At the middle of this site sits a phenylalanine, a flat, greasy side chain with arginines for near neighbors. It belongs to a bacterial virulence protein, and the binder is a small helical protein of 63 residues. Both structures and binding effects were computed, the latter judged from a model's score for the interface; nothing here was measured.

Target sequence: MERNIIRIDEFGNVILPNDITNVWMNEAELLDLFGVTAPTIRAGIRALCKSDVLREYEIKRTIRLSDKCGMEFYNLEAIIALAFHIGTFGAMQMRNAVLKRLYLRKEKQAIFFSLGSADAGKTKYLS
Starting binder sequence: MSEKKANELIREIIRAITLYLEGPVSEEALIKVLEKFASEEIEPLRNKEAREFIKKLKKIKEQ

Modelled complex:
């Protein structure tokens, strides 16, 4: 299965892939990202599903590795929800990476709007 | 505010962020979701990390 994952480097920086639309991560990768144990991931997913914040059929996918073995993968929605559920350094860094990505998209939009927007030319500065 | 309503709002916020990052949701749509939460009679999310995230996001918007 071709997929992207979110990593945290040796300096504590979360690395988001350029193509975030194909993010799928298994439990071991989530443990590494968030710096937690497998029970913590499982409890987090269970709590989020019980509260109806996540719906398991929407966020989890099982891929068969063999006739007797499958592996479960979690999508970006689950990963973001976990980042808000878990209070670790890795979860904080994940939330910060999301903010950086959102800020960069906003900055690009503001540049385009300031070059071509009639409202930008008519709006007085307000303090 | 009921726990069910708070969880529905948290779900809406997480889905809006996810879909915005993936591309289907515009920045305008995401901002409307965040403003609905911020302007509602509903108190900030019970989840501390979610409240801090939204606070930081509003700060970026003001800049």
């Amino acid at each position: 299965m071709e997929r992207n994952i979110i990593r945290i480097d040796e300096f504590g920086n979360v690395i988001l892939p350029n193509d975030i639309t194909n993010v799928w991560m298994n439990e071991a990768e989530l443990l590494d990202l968030f710096g937690v144990t497998a029970p913590t991931i499982r409890a987090g997913i269970r709590a989020l599903c019980k509260s109806d914040v996540l719906r398991e059929y929407e966020i989890k996918r099982t891929i068969r590795l063999s006739d007797k073995c499958g592996m479960e993968f979690y999508n970006l929605e689950a990963i973001i929800a976990l980042a808000f559920h878990i209070g670790t350094f890795g979860a904080m860094q994940m939330r910060n990476a999301v903010l950086k990505r959102l800020y960069l998209r906003k900055e690009k939009q503001a540049i385009f709007f300031s070059l071509g927007s009639a409202d930008a030319g008519k709006t007085k500065y307000l303090s | 505010m009921s726990e069910k309503k708070a969880n529905e709002l948290i779900r809406e916020i997480i889905r809006a962020i996810t879909l915005y990052l993936e591309g289907p949701v515009s920045e305008e749509a995401l901002i409307k979701v965040l403003e609905k939460f911020a302007s509602e009679e509903i108190e900030p999310l019970r989840n501390k990390e979610a409240r801090e995230f939204i606070k930081k996001l509003k700060k970026i918007k003001e800049q």

That phenylalanine is the target's Phe84. In the starting model, the binder's Phe53 and Ala50, both in helix 4, packed against it, and the side chain of Asn47 hydrogen-bonded to its backbone. Binder helix 1 lay across another part of the site, where the target offered acidic Glu58 and Glu77 alongside hydrophobic Leu76, Ile80 and Ala81. Basic target residues, among them Arg95, Arg101, Arg105 and Lys106, made up much of the rest. Each design below was built on the best one so far, called the template.

The first design carried Ile14Met, in helix 1. The Ile14Met variant's binding to the target was predicted to fall far below the template's. Ile14 had packed on the target's Ile80 and Ala81, but the model could not place the variant with confidence, so its new contacts are unknown. Methionine is also hydrophobic, so the loss probably reflects shape more than polarity. The template stayed unchanged.

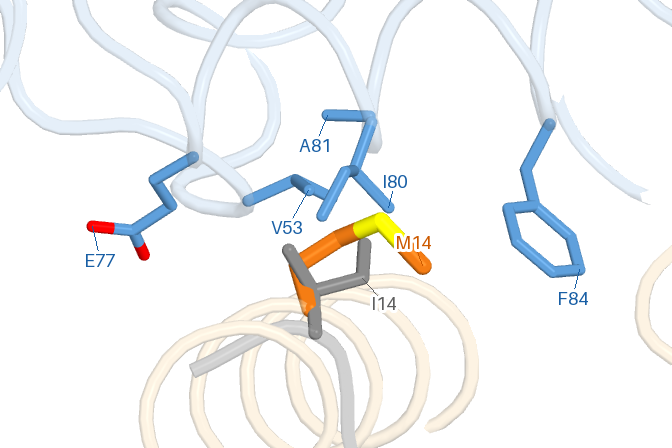
Close-up of Ile14Met, with the old side chain in gray, the new one in orange, and target residues Val53, Glu77, Ile80, Ala81 and Phe84 in blue. The close-ups each come from a single predicted structure, whose polar contacts are dashed; only those that persist from model to model count as bonds in the text.

The next design combined Arg11Met and Leu21Glu in helix 1 with Glu27Pro in helix 2. With the template as the baseline, the three mutations together were predicted to lower affinity for the target sharply. Arg11 had formed a salt bridge with the target's Glu58, and its side chain had hydrogen-bonded to the backbone of Val53. Leu21 had packed on Arg101, while Glu27 had only grazed Lys106. Uncharged methionine cannot replace the salt bridge, which may have contributed, but the three effects cannot be separated. The template was kept.

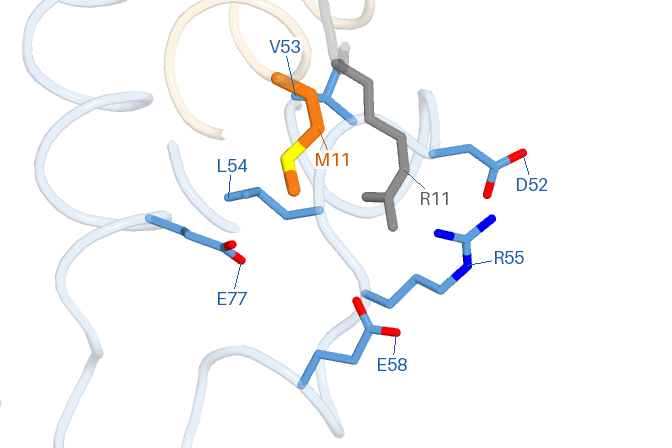
Close-up of Arg11Met, with target residues Asp52, Val53, Leu54, Arg55, Glu58 and Glu77.

Phe53Leu came next, a single mutation in helix 4. Its likely effect, by prediction, was that binding got neither stronger nor weaker. Phe53 had packed on the target's Phe84, Val98 and Leu99; Leu53 packed on Leu99 and Leu102 instead. Elsewhere in the binder, Ile17 gained packing on Leu102, and Glu27 a salt bridge with Lys106. Leucine is smaller but still hydrophobic, which probably helped to preserve the balance. Phe53 remained in the template.

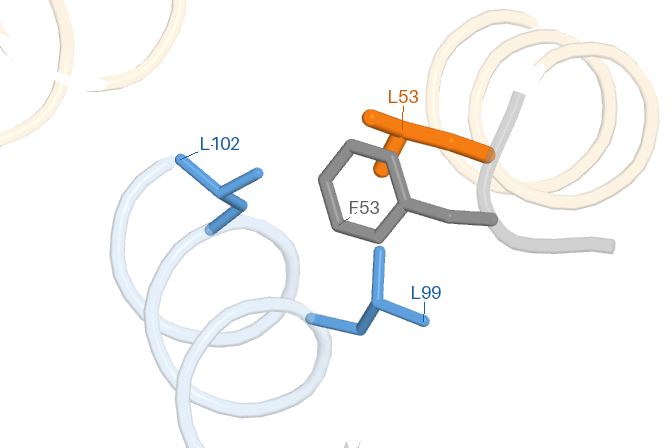
Close-up of Phe53Leu, the old binder laid onto the new pose, with target residues Leu99 and Leu102.

Another design tested Thr18Asn in helix 1. Judged against the template, Thr18Asn was predicted to confer greatly diminished binding to the target. Thr18 had packed on the target's Leu76 and Glu77, and no dependable position was found for the variant. Asparagine is the more polar side chain and was probably a poorer partner for Leu76. Thr18 stayed.

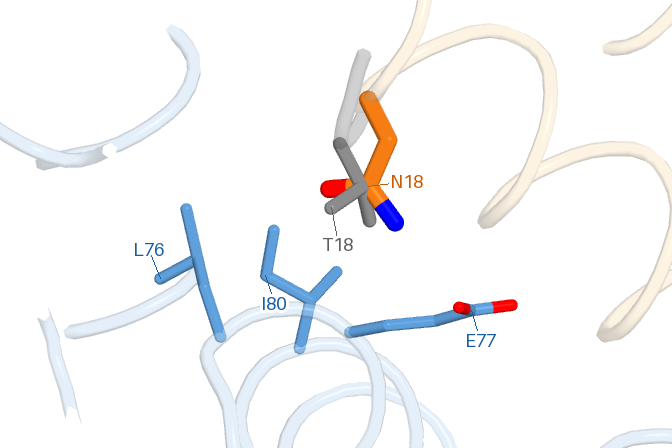
Close-up of Thr18Asn, with target residues Leu76, Glu77 and Ile80.

Glu49Tyr, at the start of helix 4, was also tried alone. The Glu49Tyr variant's binding to the target was predicted to surpass the template's by a wide margin. Glu49 had packed only on the target's Arg95. Tyr49 kept that contact and added packing on Phe84, His85, Ile86 and Gly87. The large aromatic ring probably suited this mostly uncharged stretch better than a short acidic chain. Tyr49 was carried forward into a new template.

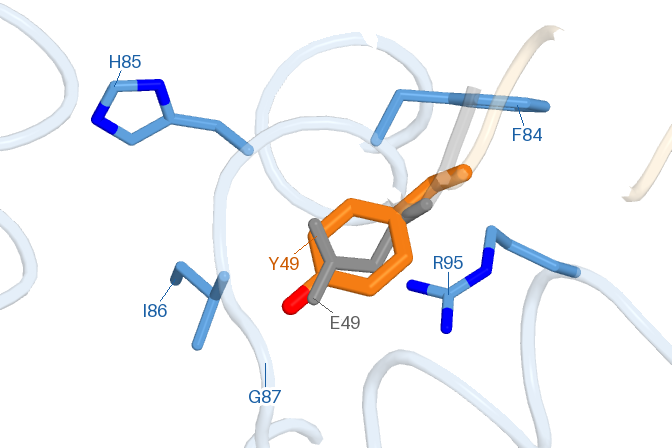
Close-up of Glu49Tyr, with target residues Phe84, His85, Ile86, Gly87 and Arg95.

On that template, Thr18Ile, Glu27Arg and Phe53Ser were combined. With the template as the baseline, the trio was predicted to lower affinity for the target severely. Thr18 had packed on Leu76 and Glu77, and Phe53 on Phe84, Val98 and Leu99. Glu27 had packed on Leu102 and formed a salt bridge with the target's Arg105. Arginine at position 27 would bring like charge toward Arg105, one possible contributor among three. The model gave no reliable complex to settle the matter, and the Tyr49 template stood.

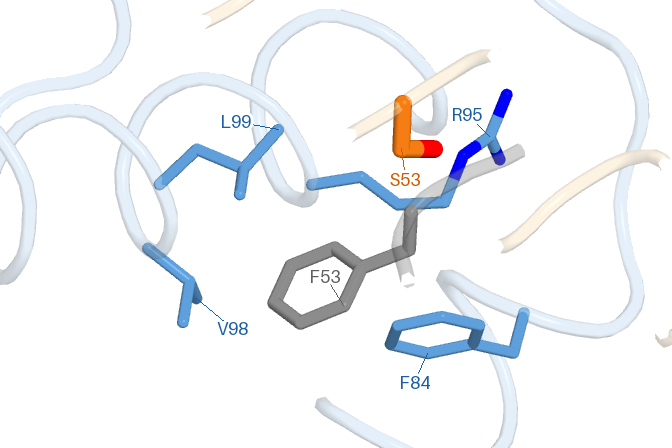
Close-up of Phe53Ser, the variant laid onto the earlier design's pose, with target residues Phe84, Arg95, Val98 and Leu99.

The following design held Arg15His and Leu21Lys in helix 1 and Phe53Tyr in helix 4. The likely effect of the combination, as modelled, was that binding got much weaker. Arg15 had made salt bridges with the target's Glu58 and Glu77. Leu21 had packed on Ile20, Leu76, Ile80 and Arg101, and Phe53 on its usual three partners. A charged lysine was probably a poor match for the hydrophobic residues around Leu21, though the design does not show how much each mutation cost. None was carried forward.

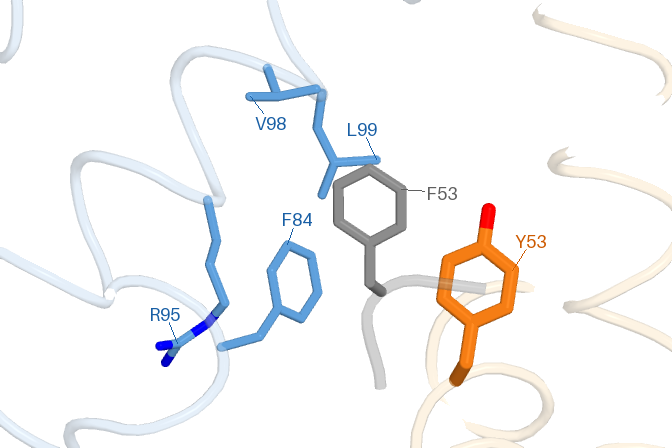
Close-up of Phe53Tyr, the variant laid onto the earlier design's pose, with target residues Phe84, Arg95, Val98 and Leu99.

Leu21Val, Ala50Glu and Ile60Tyr then appeared together, the first in helix 1 and the others in helix 4. Judged against the template, the set was predicted to confer far poorer binding to the target. Leu21 had the four partners just described, Ala50 lightly touched Phe84, and Ile60 packed on Tyr103. Glutamate is larger than alanine and charged, so it may have sat badly beside Phe84. With no trustworthy pose, the share of each mutation is unknown. The template did not change.

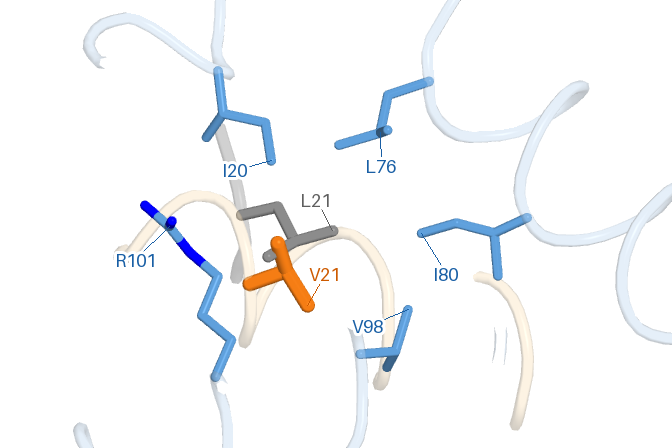
Close-up of Leu21Val, with target residues Ile20, Leu76, Ile80, Val98 and Arg101.

Asn7Trp and Arg11Lys in helix 1 were next joined with Phe53Val in helix 4. The triple variant's binding to the target was predicted to lag far behind the template's. Asn7 had packed on Val53. Arg11 had packed on Val53 and Arg55, bridged to Glu58 and used its side chain to hydrogen-bond to Val53's backbone. Phe53 had covered Phe84, Val98 and Leu99. Valine is much smaller than phenylalanine and probably covered less of that surface, but the other two mutations could matter as much. All three were dropped.

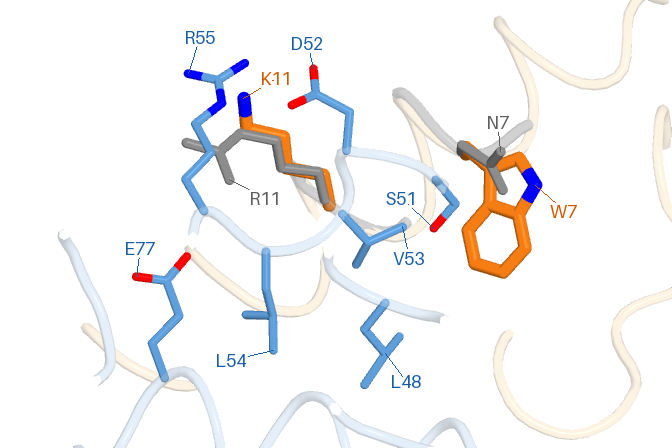
Close-up of Arg11Lys and Asn7Trp, the variant laid onto the earlier design's pose, with target residues Leu48, Ser51, Asp52, Val53, Leu54, Arg55 and Glu77.

Lys4Arg and Glu22Ser in helix 1 were paired with Lys61Tyr near the end of helix 4. With the template as the baseline, this set was predicted to raise affinity for the target clearly. Position 4 had no steady target contact before or after. Position 22 moved from packing on Leu76 to packing on Thr21. Lys61 had scarcely met the target's Lys106, whereas Tyr61 packed on it. Replacing one of two like charges with an aromatic ring probably helped there. Elsewhere, Glu27 gained a salt bridge with Lys106, Phe53 gained packing on Arg95, and Leu21 exchanged Leu76 for Leu102, while Ile17 lost Phe84 and Val98. The gain belongs to the set, and all three mutations entered the template.

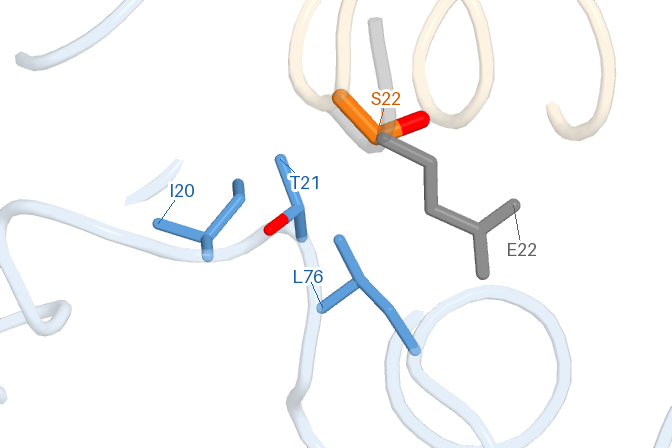
Close-up of Glu22Ser, with target residues Ile20, Thr21 and Leu76.

Glu8Arg and Thr18Ile in helix 1 were then tried with Phe53Ser in helix 4. The likely effect of the three, by prediction, was that binding got far weaker. Glu8 had made no steady target contact, and Thr18 had packed on Leu76 and Glu77. Phe53 now packed on Phe84, Arg95, Val98 and Leu99. Small, polar serine could not offer comparable hydrophobic surface, a likely but unisolated cause. The template was retained.

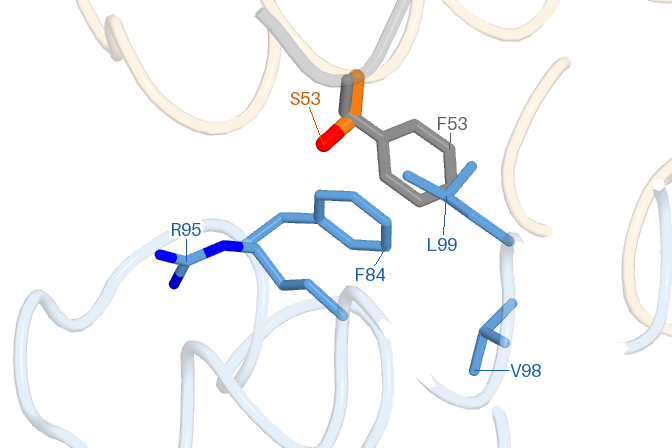
Close-up of Phe53Ser, with target residues Phe84, Arg95, Val98 and Leu99.

A related design kept Glu8Arg and Thr18Ile but joined them to Leu57Thr in helix 4, leaving Phe53 in place. Judged against the template, the set was predicted to confer clearly improved binding to the target. Arg8 packed on the target's Asp52 and formed a salt bridge with it, an attraction of opposite charges that probably helped. Ile18 kept Leu76 and Glu77 and added Ile80. Thr57 had only faint contact with Leu99 and Leu102, where Leu57 had packed on Leu99. Nearby, Asn7 gained Ser51 and Ile10 gained Phe84, while Arg11 shifted its hydrogen bond from the backbone of Val53 to that of Asp52 and lost its bridge to Glu58. No single mutation can claim the gain; all three were carried forward.

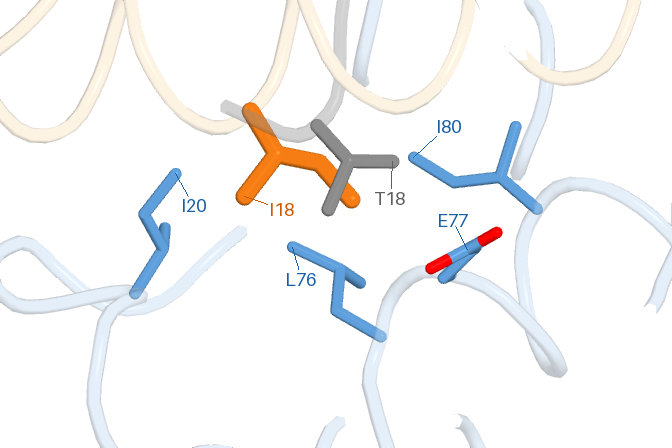
Close-up of Thr18Ile, with target residues Ile20, Leu76, Glu77 and Ile80.

Three helix 4 mutations followed: Ala50Asn, Lys56Glu and Ile60Leu. The variant's binding to the target was predicted to be much worse than the template's. Ala50 had packed on Phe84, Lys56 on Leu99, and Ile60 on Tyr103 and Lys106. Asparagine is bulkier and more polar than alanine, so it may have fitted poorly beside Phe84. Without a credible pose, the contacts cannot divide the blame. The template held.

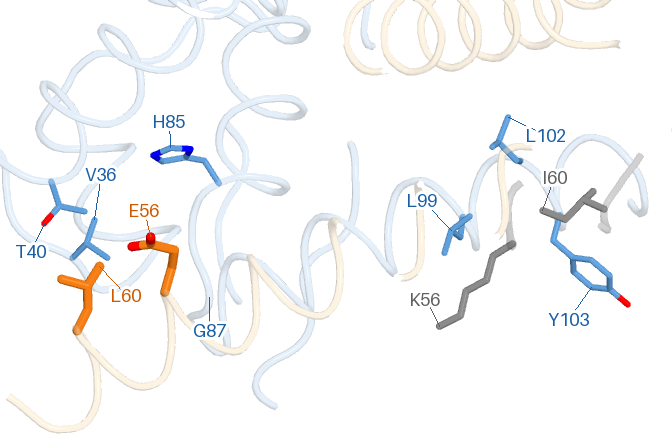
Close-up of Ile60Leu and Lys56Glu, the variant laid onto the earlier design's pose, with target residues Val36, Thr40, His85, Gly87, Leu99, Leu102 and Tyr103.

Arg15Lys in helix 1, Phe53Ser in helix 4 and Gln63Asn at the chain's end were also combined. With the template as the baseline, they were predicted to lower affinity for the target greatly. Arg15 had bridged to Glu58 and Glu77, Phe53 had its four partners, and Gln63 had no steady target contact. Lysine keeps arginine's positive charge, so the loss of hydrophobic surface at position 53 is the likelier problem, though this design could not prove it. Nothing was carried forward.

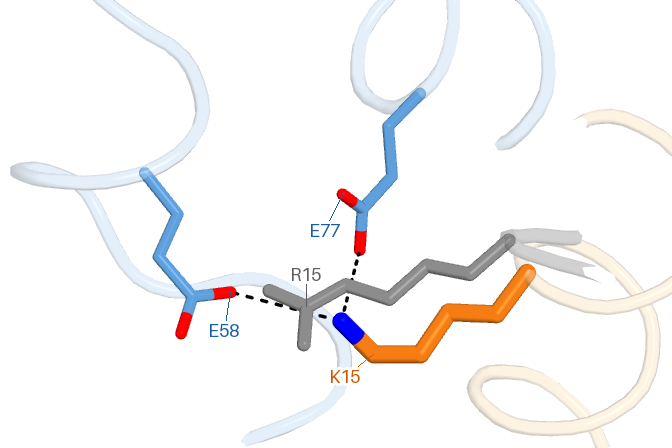
Close-up of Arg15Lys, with target residues Glu58 and Glu77.

Phe53Ser was then tested by itself. Its likely effect, as computed, was that binding got much weaker. Phe53 had packed on Phe84, Arg95, Val98 and Leu99, and the model had no confidence in any placement of the serine variant. With no other mutation present, the drop can be assigned to this one, probably because serine is too small and polar to replace the aromatic ring. Phe53 was kept.

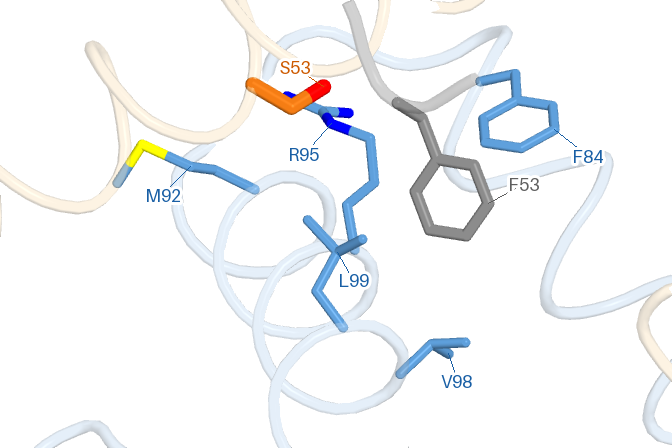
Close-up of Phe53Ser, the variant laid onto the earlier design's pose, with target residues Phe84, Met92, Arg95, Val98 and Leu99.

The last design placed three tyrosines in helix 1: Arg8Tyr, Arg15Tyr and Ser22Tyr. Judged against the template, they were predicted to confer severely diminished binding to the target. Arg8 had bridged to Asp52, Arg15 had bridged to Glu58 and Glu77, and Ser22 had packed on Ile20. Tyrosine lacks arginine's positive charge, so lost salt bridges are a reasonable suspicion, but the mutations were not separated. The template survived intact.

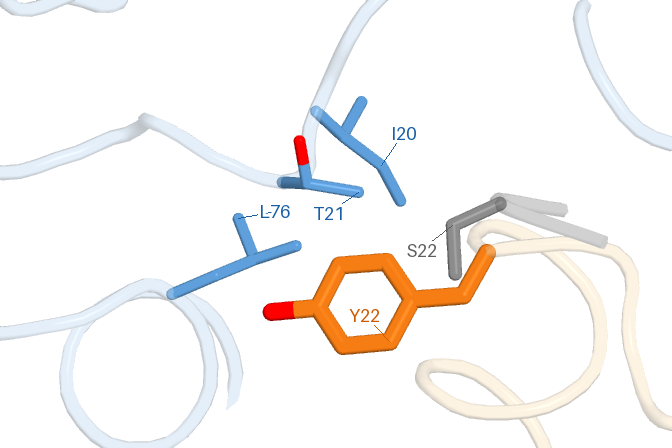
Close-up of Ser22Tyr, with target residues Ile20, Thr21 and Leu76.

The best design overall was therefore the one completed by Glu8Arg, Thr18Ile and Leu57Thr, on top of Glu49Tyr and the set Lys4Arg, Glu22Ser and Lys61Tyr. Its predicted binding was far better than that of the starting design, and the model was confident in its interface.

Final binder sequence: MSERKANRLIREIIRAIILYLSGPVSEEALIKVLEKFASEEIEPLRNKYAREFIKKTKKIYEQ

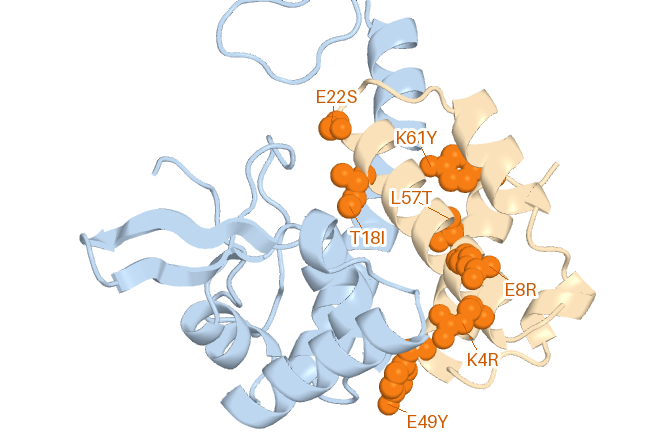
The whole final complex, with the target in pale blue, the binder in pale orange, and side chains that differ from the start shown as orange spheres.

In the final model, Arg4, which had shown no steady contact when it was introduced, formed a salt bridge with Asp52, and its side chain hydrogen-bonded to the backbone of Lys50.

Taken together, the predictions favor a binder with two kinds of surface. Around Phe84, they favor hydrophobic and aromatic side chains from helix 4. Tyrosine at position 49 has the clearest support, since it was tested alone. At 53, phenylalanine is favored; leucine held level in the starting design, serine alone was very costly, and tyrosine and valine failed only in combinations. Small alanine at 50 looks sensible, although glutamate and asparagine there were never tested alone.

Along helix 1, the predictions favor isoleucine at 14, where even methionine did badly. At 18, a side chain that can pack on Leu76 is preferred: asparagine alone was harmful, while isoleucine took part in one improved set and in two poor ones that also contained Phe53Ser. Leucine at 21 is worth keeping, with the caution that its replacements always came in groups.

Positive charge suits the acidic side of the site. Arginines at 4, 8 and 11 face Asp52 in the final model, and Arg15 faces Glu58 and Glu77. Near the basic Arg105 and Lys106, Glu27 is the natural counterpart, and Tyr61 was part of an improved set. None of these charge preferences was isolated, so they are weaker lessons than those at 14, 49 and 53. What the predictions most clearly advise against is a small polar residue against Phe84, or a polar one against Leu76.